Client: What surface of the target does the binder cover?

Consultant: A mostly helical patch on a type 1 glycosyltransferase from Thermoproteaceae. It takes in the helix at the C-terminal end of the sequence and part of the neighbouring surface, mixing hydrophobic and charged side chains. The structures and binding effects discussed here are all computed predictions, not measurements.

Client: The target sequence is: MLGRYSHEKRYHWVLERVAPLIVKEVPEVRLVIMGDASTPTSASYYQSLASFVEFRGLKNNVTLLKNLSRGEINRVLSSCRVFLHATINEHWGIAVAEAMWHGVPVVVHKSGGAWTDLAQLGEAGIGYKDEGEAVEALARLLSDGKMWRHYSNKSLEKARDLIFEKFVDRATKLLSDL

The starting design, a 64-residue minibinder with three helices, is: SNPARDAKRDAIIGRIEAAAAKMPPRLRAQLHYIIDNLRAEEFGMALLGLMEFEEMYREWKAQQ

Structure prediction before any mutation:
């Protein structure tokens, strides 16, 4: 997972509802969360998550990282098996696109631009509506090499053109407002 | 090879170059960083750079 430590990213929901279930299914799983925690609000949220991990005994399966350099983020993404995104009604989800251009299969909530534009309504990524579906998708991608290769190839195939088109749309709007 | 994409990329680079000529040095440097990434076909880095420019521009404009 990647993104600012903010409540809309639902990292607390993942740690409470998803992590215990996926750890039960895949005991060696490592969940890595990376994000910016440079504001008082984001730092407070980060600390609440770190306290929860410690209190629930999740330290062997969960790693919280903050304020990583771009190079460090890229190294972690390059070693990831699956990318989970938990934001509901995400506008587009640049973090999801980052995972995709590293060839990482993506699991996203069935809402917003992350579902429609990046996951291509299930063609380029897996969608979920609840914790049970999220856990099933994660467990399958962690264990099924054929399924993993399919979605990894879709991530790579789609990422470059989707990102370029998003850049052009965003740049065109910016340039018209200057 | 994707000629249509290359043409669209080159067109947007030209527009960004024109905008950069009108920017203060810090904002202009950021637009040149974006152009460099577009030329290198590093579209992810170009997009992240654009999002950073948007924030820098809002901050600069608020000071005017």
């Amino acid at each position: 997972m990647l993104g600012r430590y903010s409540h809309e990213k639902r990292y607390h929901w993942v740690l409470e509802r998803v992590a215990p279930l996926i750890v039960k299914e895949v005991p060696e799983v490592r969940l890595v969360i990376m994000g910016d925690a440079s504001t008082p609000t984001s730092a407070s949220y980060y600390q609440s998550l770190a306290s929860f991990v410690e209190f629930r005994g999740l330290k062997n399966n969960v790693t919280l990282l903050k304020n990583l350099s771009r190079g460090e983020i890229n190294r972690v993404l390059s070693s990831c098996r699956v990318f989970l995104h938990a934001t509901i009604n995400e506008h587009w989800g640049i973090a999801v696109a980052e995972a995709m251009w590293h060839g990482v299969p993506v699991v996203v909530h069935k809402s917003g631009g992350a579902w429609t534009d990046l996951a291509q309504l299930g063609e380029a990524g897996i969608g979920y509506k609840d914790e049970g579906e999220a856990v099933e998708a994660l467990a399958r991608l962690l264990s099924d090499g054929k399924m993993w290769r399919h979605y990894s190839n879709k991530s790579l195939e789609k990422a470059r053109d989707l990102i370029f088109e998003k850049f052009v749309d965003r740049a065109t709007k910016l340039l018209s407002d200057l | 090879s994707n000629p249509a994409r290359d043409a669209k990329r080159d067109a947007i680079i030209g527009r960004i170059e024109a905008a950069a000529a009108k920017m203060p040095p810090r904002l202009r440097a950021q637009l040149h960083y974006i152009i460099d990434n577009l030329r290198a076909e590093e579209f992810g880095m170009a997009l992240l750079g654009l999002m950073e420019f948007e924030e820098m521009y809002r901050e600069w404009k608020a000071q005017q």

What happens with A46W? In the binder's third helix, A46 touches the target's F167.

Consultant: Predicted affinity decreases. W46 reaches the target's I163 and F164 as well as F167, but the binder's F43 leaves F164 and meets the target's W101. The large indole probably crowds a spot that suits a methyl group. The starting sequence remains the working design.

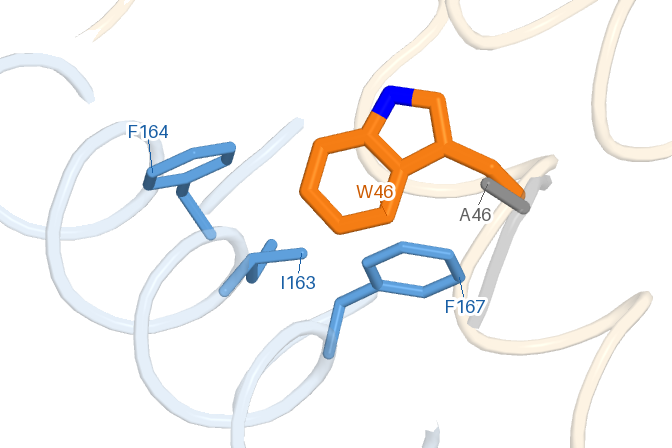
A46W is shown with target residues I163, F164 and F167, with the old side chain in gray, the new one in orange and the target's residues in blue. Throughout, dashed lines are the polar contacts of just the one model drawn; the text goes by what most predictions agree on, which may be fewer bonds.

Client: In the first helix, the binder's I16 also rests against the target's F167. How does I16Y fare?

Consultant: It performs about the same in silico, so it is not kept. Y16 gives up F167, lies against the target's A171, L174 and L175, and hydrogen bonds to the backbone of A171. The new interactions may simply offset the lost one.

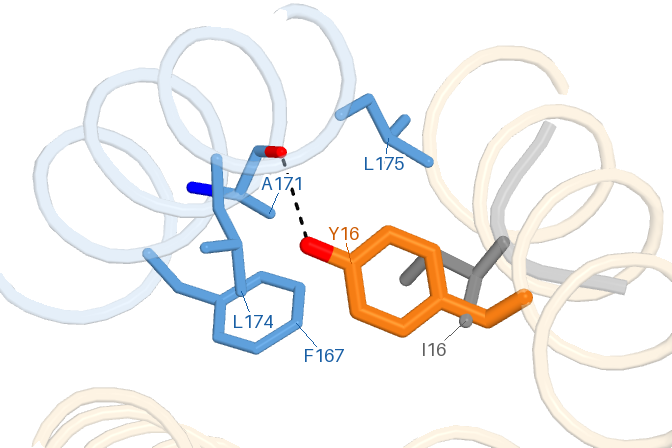
I16Y is shown with the target's F167, A171, L174 and L175.

Client: The binder's loop residue E41 forms a salt bridge with the target's R160. What about E41V?

Consultant: Predicted affinity is essentially unchanged, and E41 stays. Valine cannot form the bridge and only grazes the target's W101. That charge pair seems to contribute little, as is common when water can reach both partners.

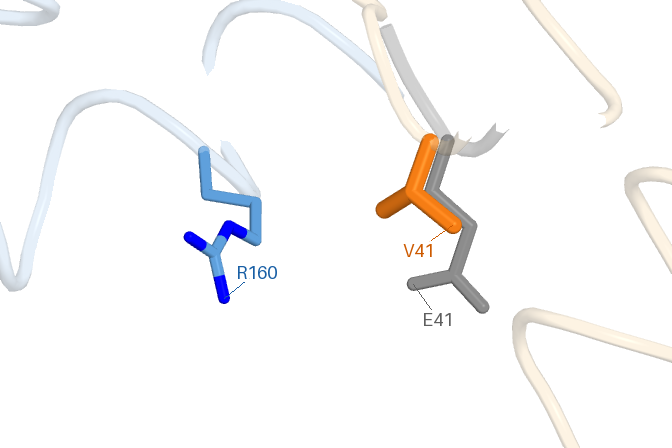
E41V is shown with the target's R160.

Client: And I34Y? I34, in the binder's second helix, contacts the target's F167.

Consultant: That variant is expected to be a weaker binder and is set aside. Y34 still touches F167, while the binder's E54 loses its close packing with the target's R170. The longer, rigid side chain may disturb the fit nearby, though the contacts leave the cause uncertain.

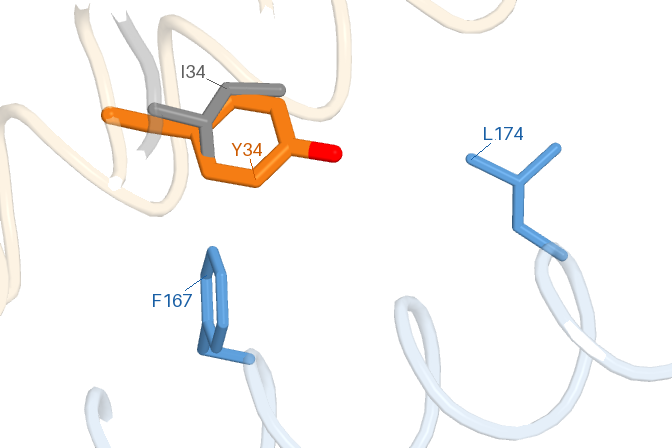
I34Y is shown with the target's F167 and L174.

Client: K8, in the binder's first helix, lies against the target's F164 and V168. What does K8Q do?

Consultant: It makes no clear difference in silico, so the lysine stays. Q8 keeps F164 and lets go of V168. A flexible, neutral side chain appears to serve about as well as a charged one here.

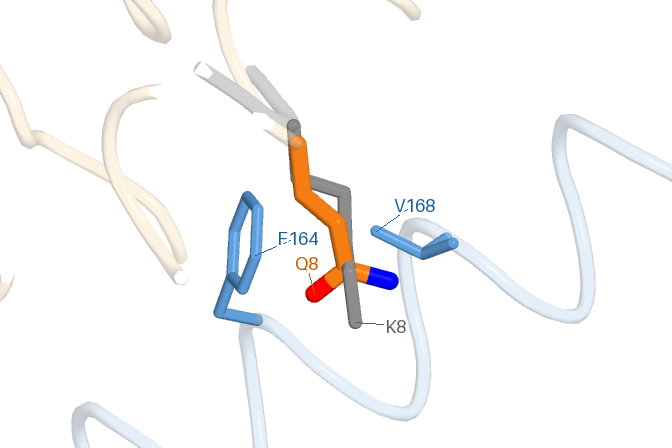
K8Q is shown with the target's F164 and V168.

Client: One turn along, the binder's I12 contacts the target's F167, A171 and L175. What is the prediction for I12R?

Consultant: The edit is expected to reduce affinity sharply and is dropped. The variant cannot be placed reliably on the target, so there are no new contacts to describe. Arginine would probably bury a charge among hydrophobic side chains, with nothing to make up for the water it sheds.

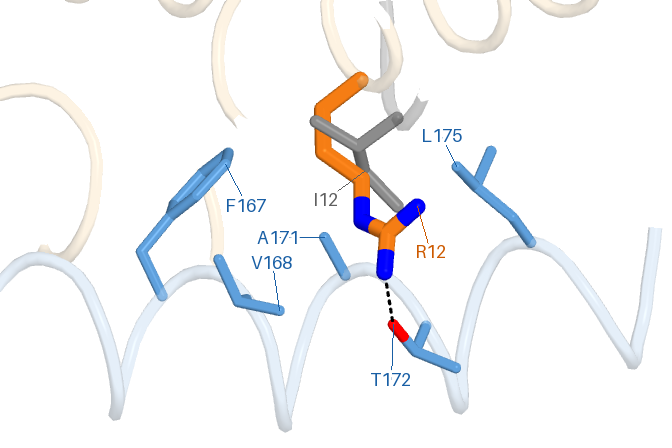
I12R is shown with the target's F167, V168, A171, T172 and L175.

Client: Y57, in the binder's third helix, touches L178, the last residue of the target sequence. How about Y57A?

Consultant: Predicted affinity increases, and this variant becomes the working design. A57 makes no consistent contact with the target, so the contacts do not explain the gain. Alanine favors helices, and removing a bulky ring at the edge might let the binder settle better, but both ideas are conjecture.

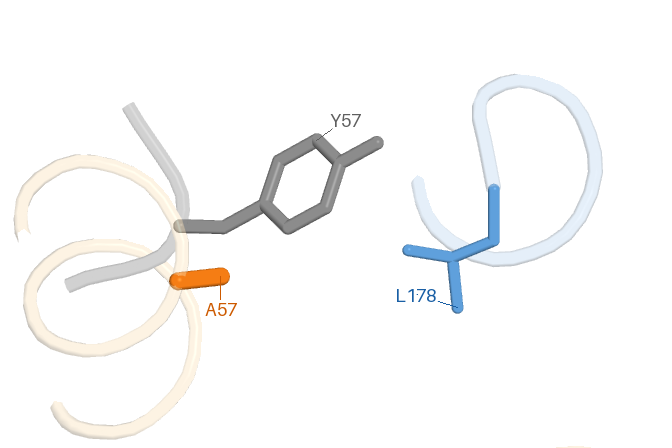
Y57A is shown with the target's L178.

Client: With Y57A in place, what does M45I do? M45, early in the binder's third helix, leans on the target's R70.

Consultant: It underperforms the working design in silico, so methionine is retained. I45 no longer holds on to R70, and contacts also lapse between the binder's L48 and the target's E98, and between the binder's I12 and the target's L175. Shorter and branched near the backbone, isoleucine probably lacks methionine's reach.

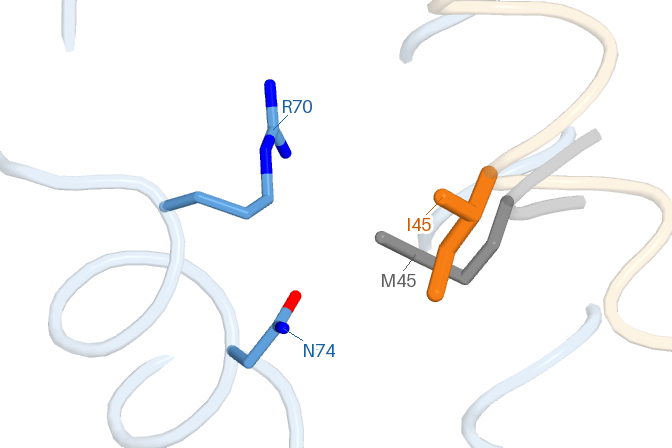
M45I is shown with the target's R70 and N74.

Client: In the same helix, the binder's L50 sits against the target's F167, R170 and A171. What about L50N?

Consultant: This is expected to be a far weaker binder, and L50 stays. No trustworthy bound arrangement emerges. Asparagine is close to leucine in size, but its amide needs hydrogen bonds that a phenyl ring and a methyl group cannot readily supply. That mismatch is the likely problem.

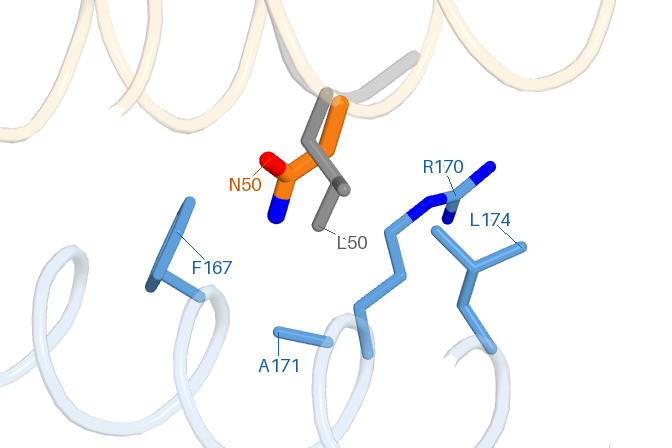
L50N is shown with the target's F167, R170, A171 and L174, with the variant overlaid on the working design's pose.

Client: R9, in the binder's first helix, rests on the target's F164. How does R9H compare?

Consultant: Predicted affinity decreases, so the arginine remains. H9 still touches F164, while the binder's I12 loses the target's L175. The contacts offer no clear explanation, although a long, positively charged arginine may cover an aromatic face better than a short, mostly neutral histidine.

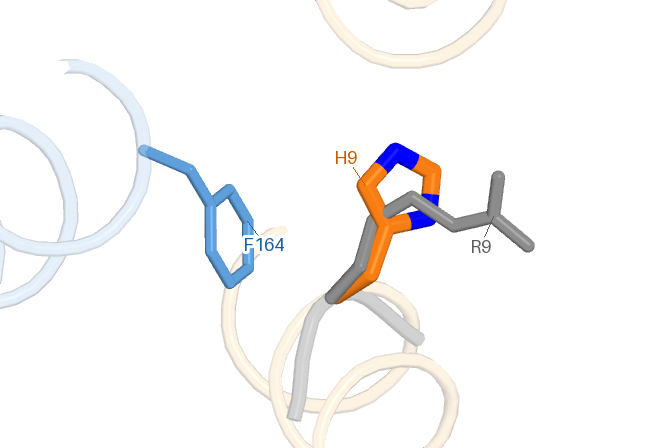
R9H is shown with the target's F164.

Client: F53, in the binder's third helix, meets the target's L174. And with F53L?

Consultant: The variant is level with the working design in silico and is not adopted. L53 keeps L174, which suggests that an aliphatic side chain can do the ring's job. Elsewhere, the binder's K61 gains a hydrogen bond to the backbone of the target's D177, and the binder's I12 again loses L175.

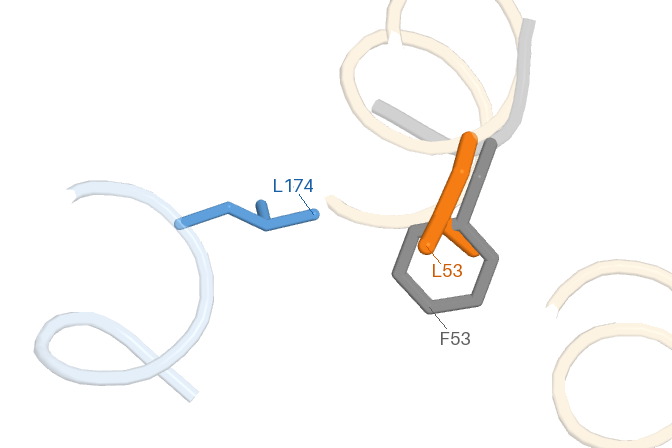
F53L is shown with the target's L174.

Client: In the working design, K61 sits near the end of the binder's third helix without any lasting target contact. What does K61T do?

Consultant: Expected affinity stays about the same, and the edit is left out. T61 does not engage the target either, so the position probably matters little. The binder's I12 loses the target's L175 here too, making that loss a poor explanation for any decline.

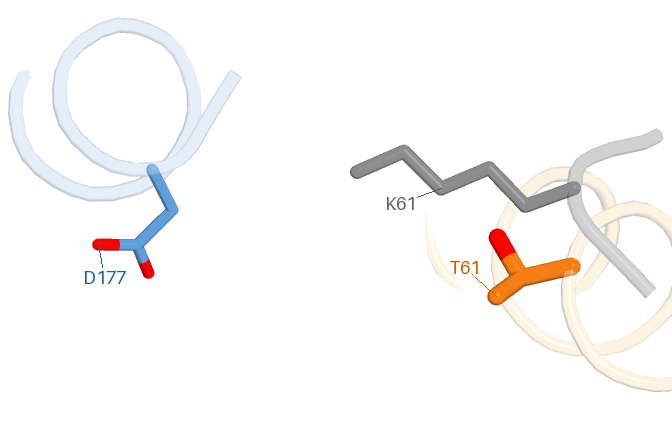
K61T is shown with the target's D177.

Client: L38, in the binder's second helix, touches the target's F167. What about L38M?

Consultant: There is no appreciable change in predicted affinity, so leucine stays. M38 keeps F167 and extends to the target's F164, while the I12 contact with L175 lapses. Either hydrophobic side chain seems to fit, and the longer reach brings no evident benefit.

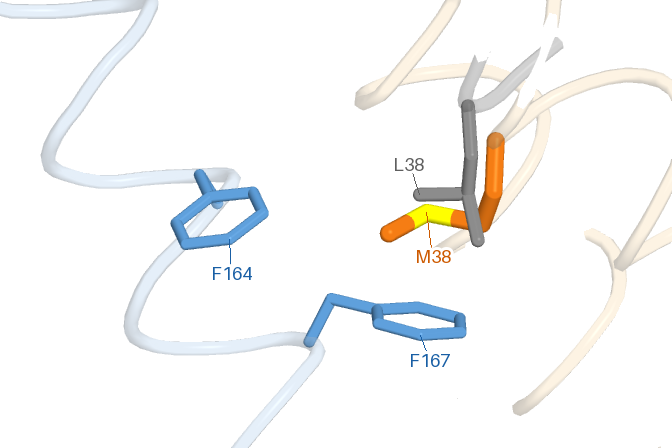
L38M is shown with the target's F164 and F167.

Client: In the current working design, the binder's K8 touches the target's F164 and forms a salt bridge with E165. How does K8Y fare?

Consultant: It underperforms in silico and is discarded. Y8 keeps F164 but has no salt bridge, and the binder's I12 and I16 lose the target's L175 and F167, respectively. Since neutral glutamine is tolerated here in the starting design, lost charge is probably not the whole story. The rigid ring may nudge the first helix out of position.

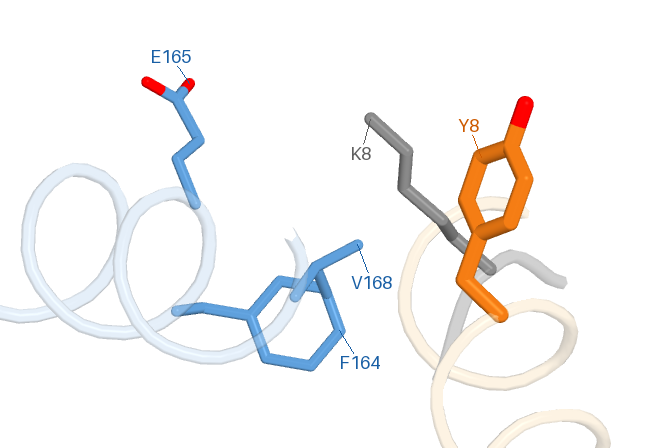
K8Y is shown with the target's F164, E165 and V168.

Client: G44, early in the binder's third helix, only brushes the target's W101 and I163. What does G44L do?

Consultant: It is expected to enhance affinity greatly, and it joins the working design. L44 nestles against the target's E98, W101 and I163. The binder's F43 gains W101, while its L48 gives up W101 and its I12 loses L175. Leucine probably fills a largely hydrophobic space that glycine leaves empty, and it may also steady the helix.

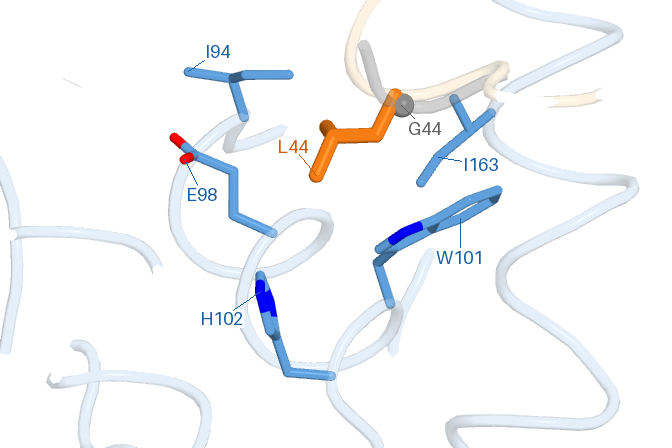
G44L is shown with the target's I94, E98, W101, H102 and I163.

Client: Which design comes out best overall?

Consultant: The one carrying G44L/Y57A. It far outperforms the start in silico, and its interface is predicted with confidence. Its sequence is: SNPARDAKRDAIIGRIEAAAAKMPPRLRAQLHYIIDNLRAEEFLMALLGLMEFEEMAREWKAQQ

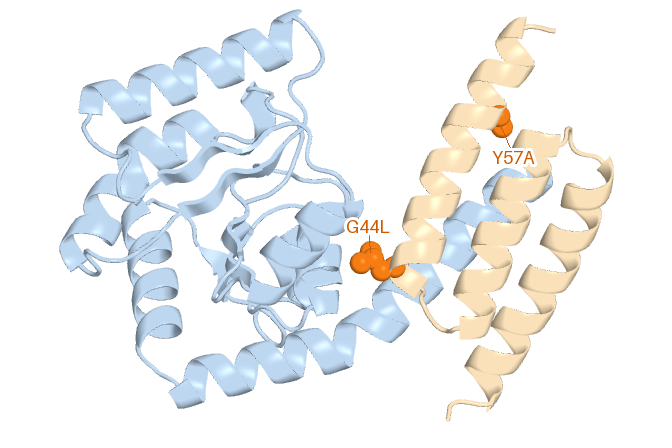
The whole final complex is shown with the target in pale blue, the binder in pale orange and the side chains that differ from the start as orange spheres.

Client: So what does this target want from a binder?

Consultant: The predictions favor hydrophobic cover around the target's F167 and A171, with the binder's I12 and L50 at the center, and a leucine at binder position 44 against the target's W101 and I163. Around these, they prefer a small alanine at 46, isoleucine over tyrosine at 34, methionine's reach at 45 and arginine over histidine at 9. The binder's F43, L47, L48, M51 and E54 also line the modelled interface, but their individual contributions are untested.

There is latitude at binder positions 16, 38, 41, 53 and 61, and alanine is favored over tyrosine at 57. Above all, the predictions argue against charged or polar side chains at 12 and 50, and then against bulky rings at 8, 34 and 46. Added bulk is favored where the target appears to have room for it, as at 44.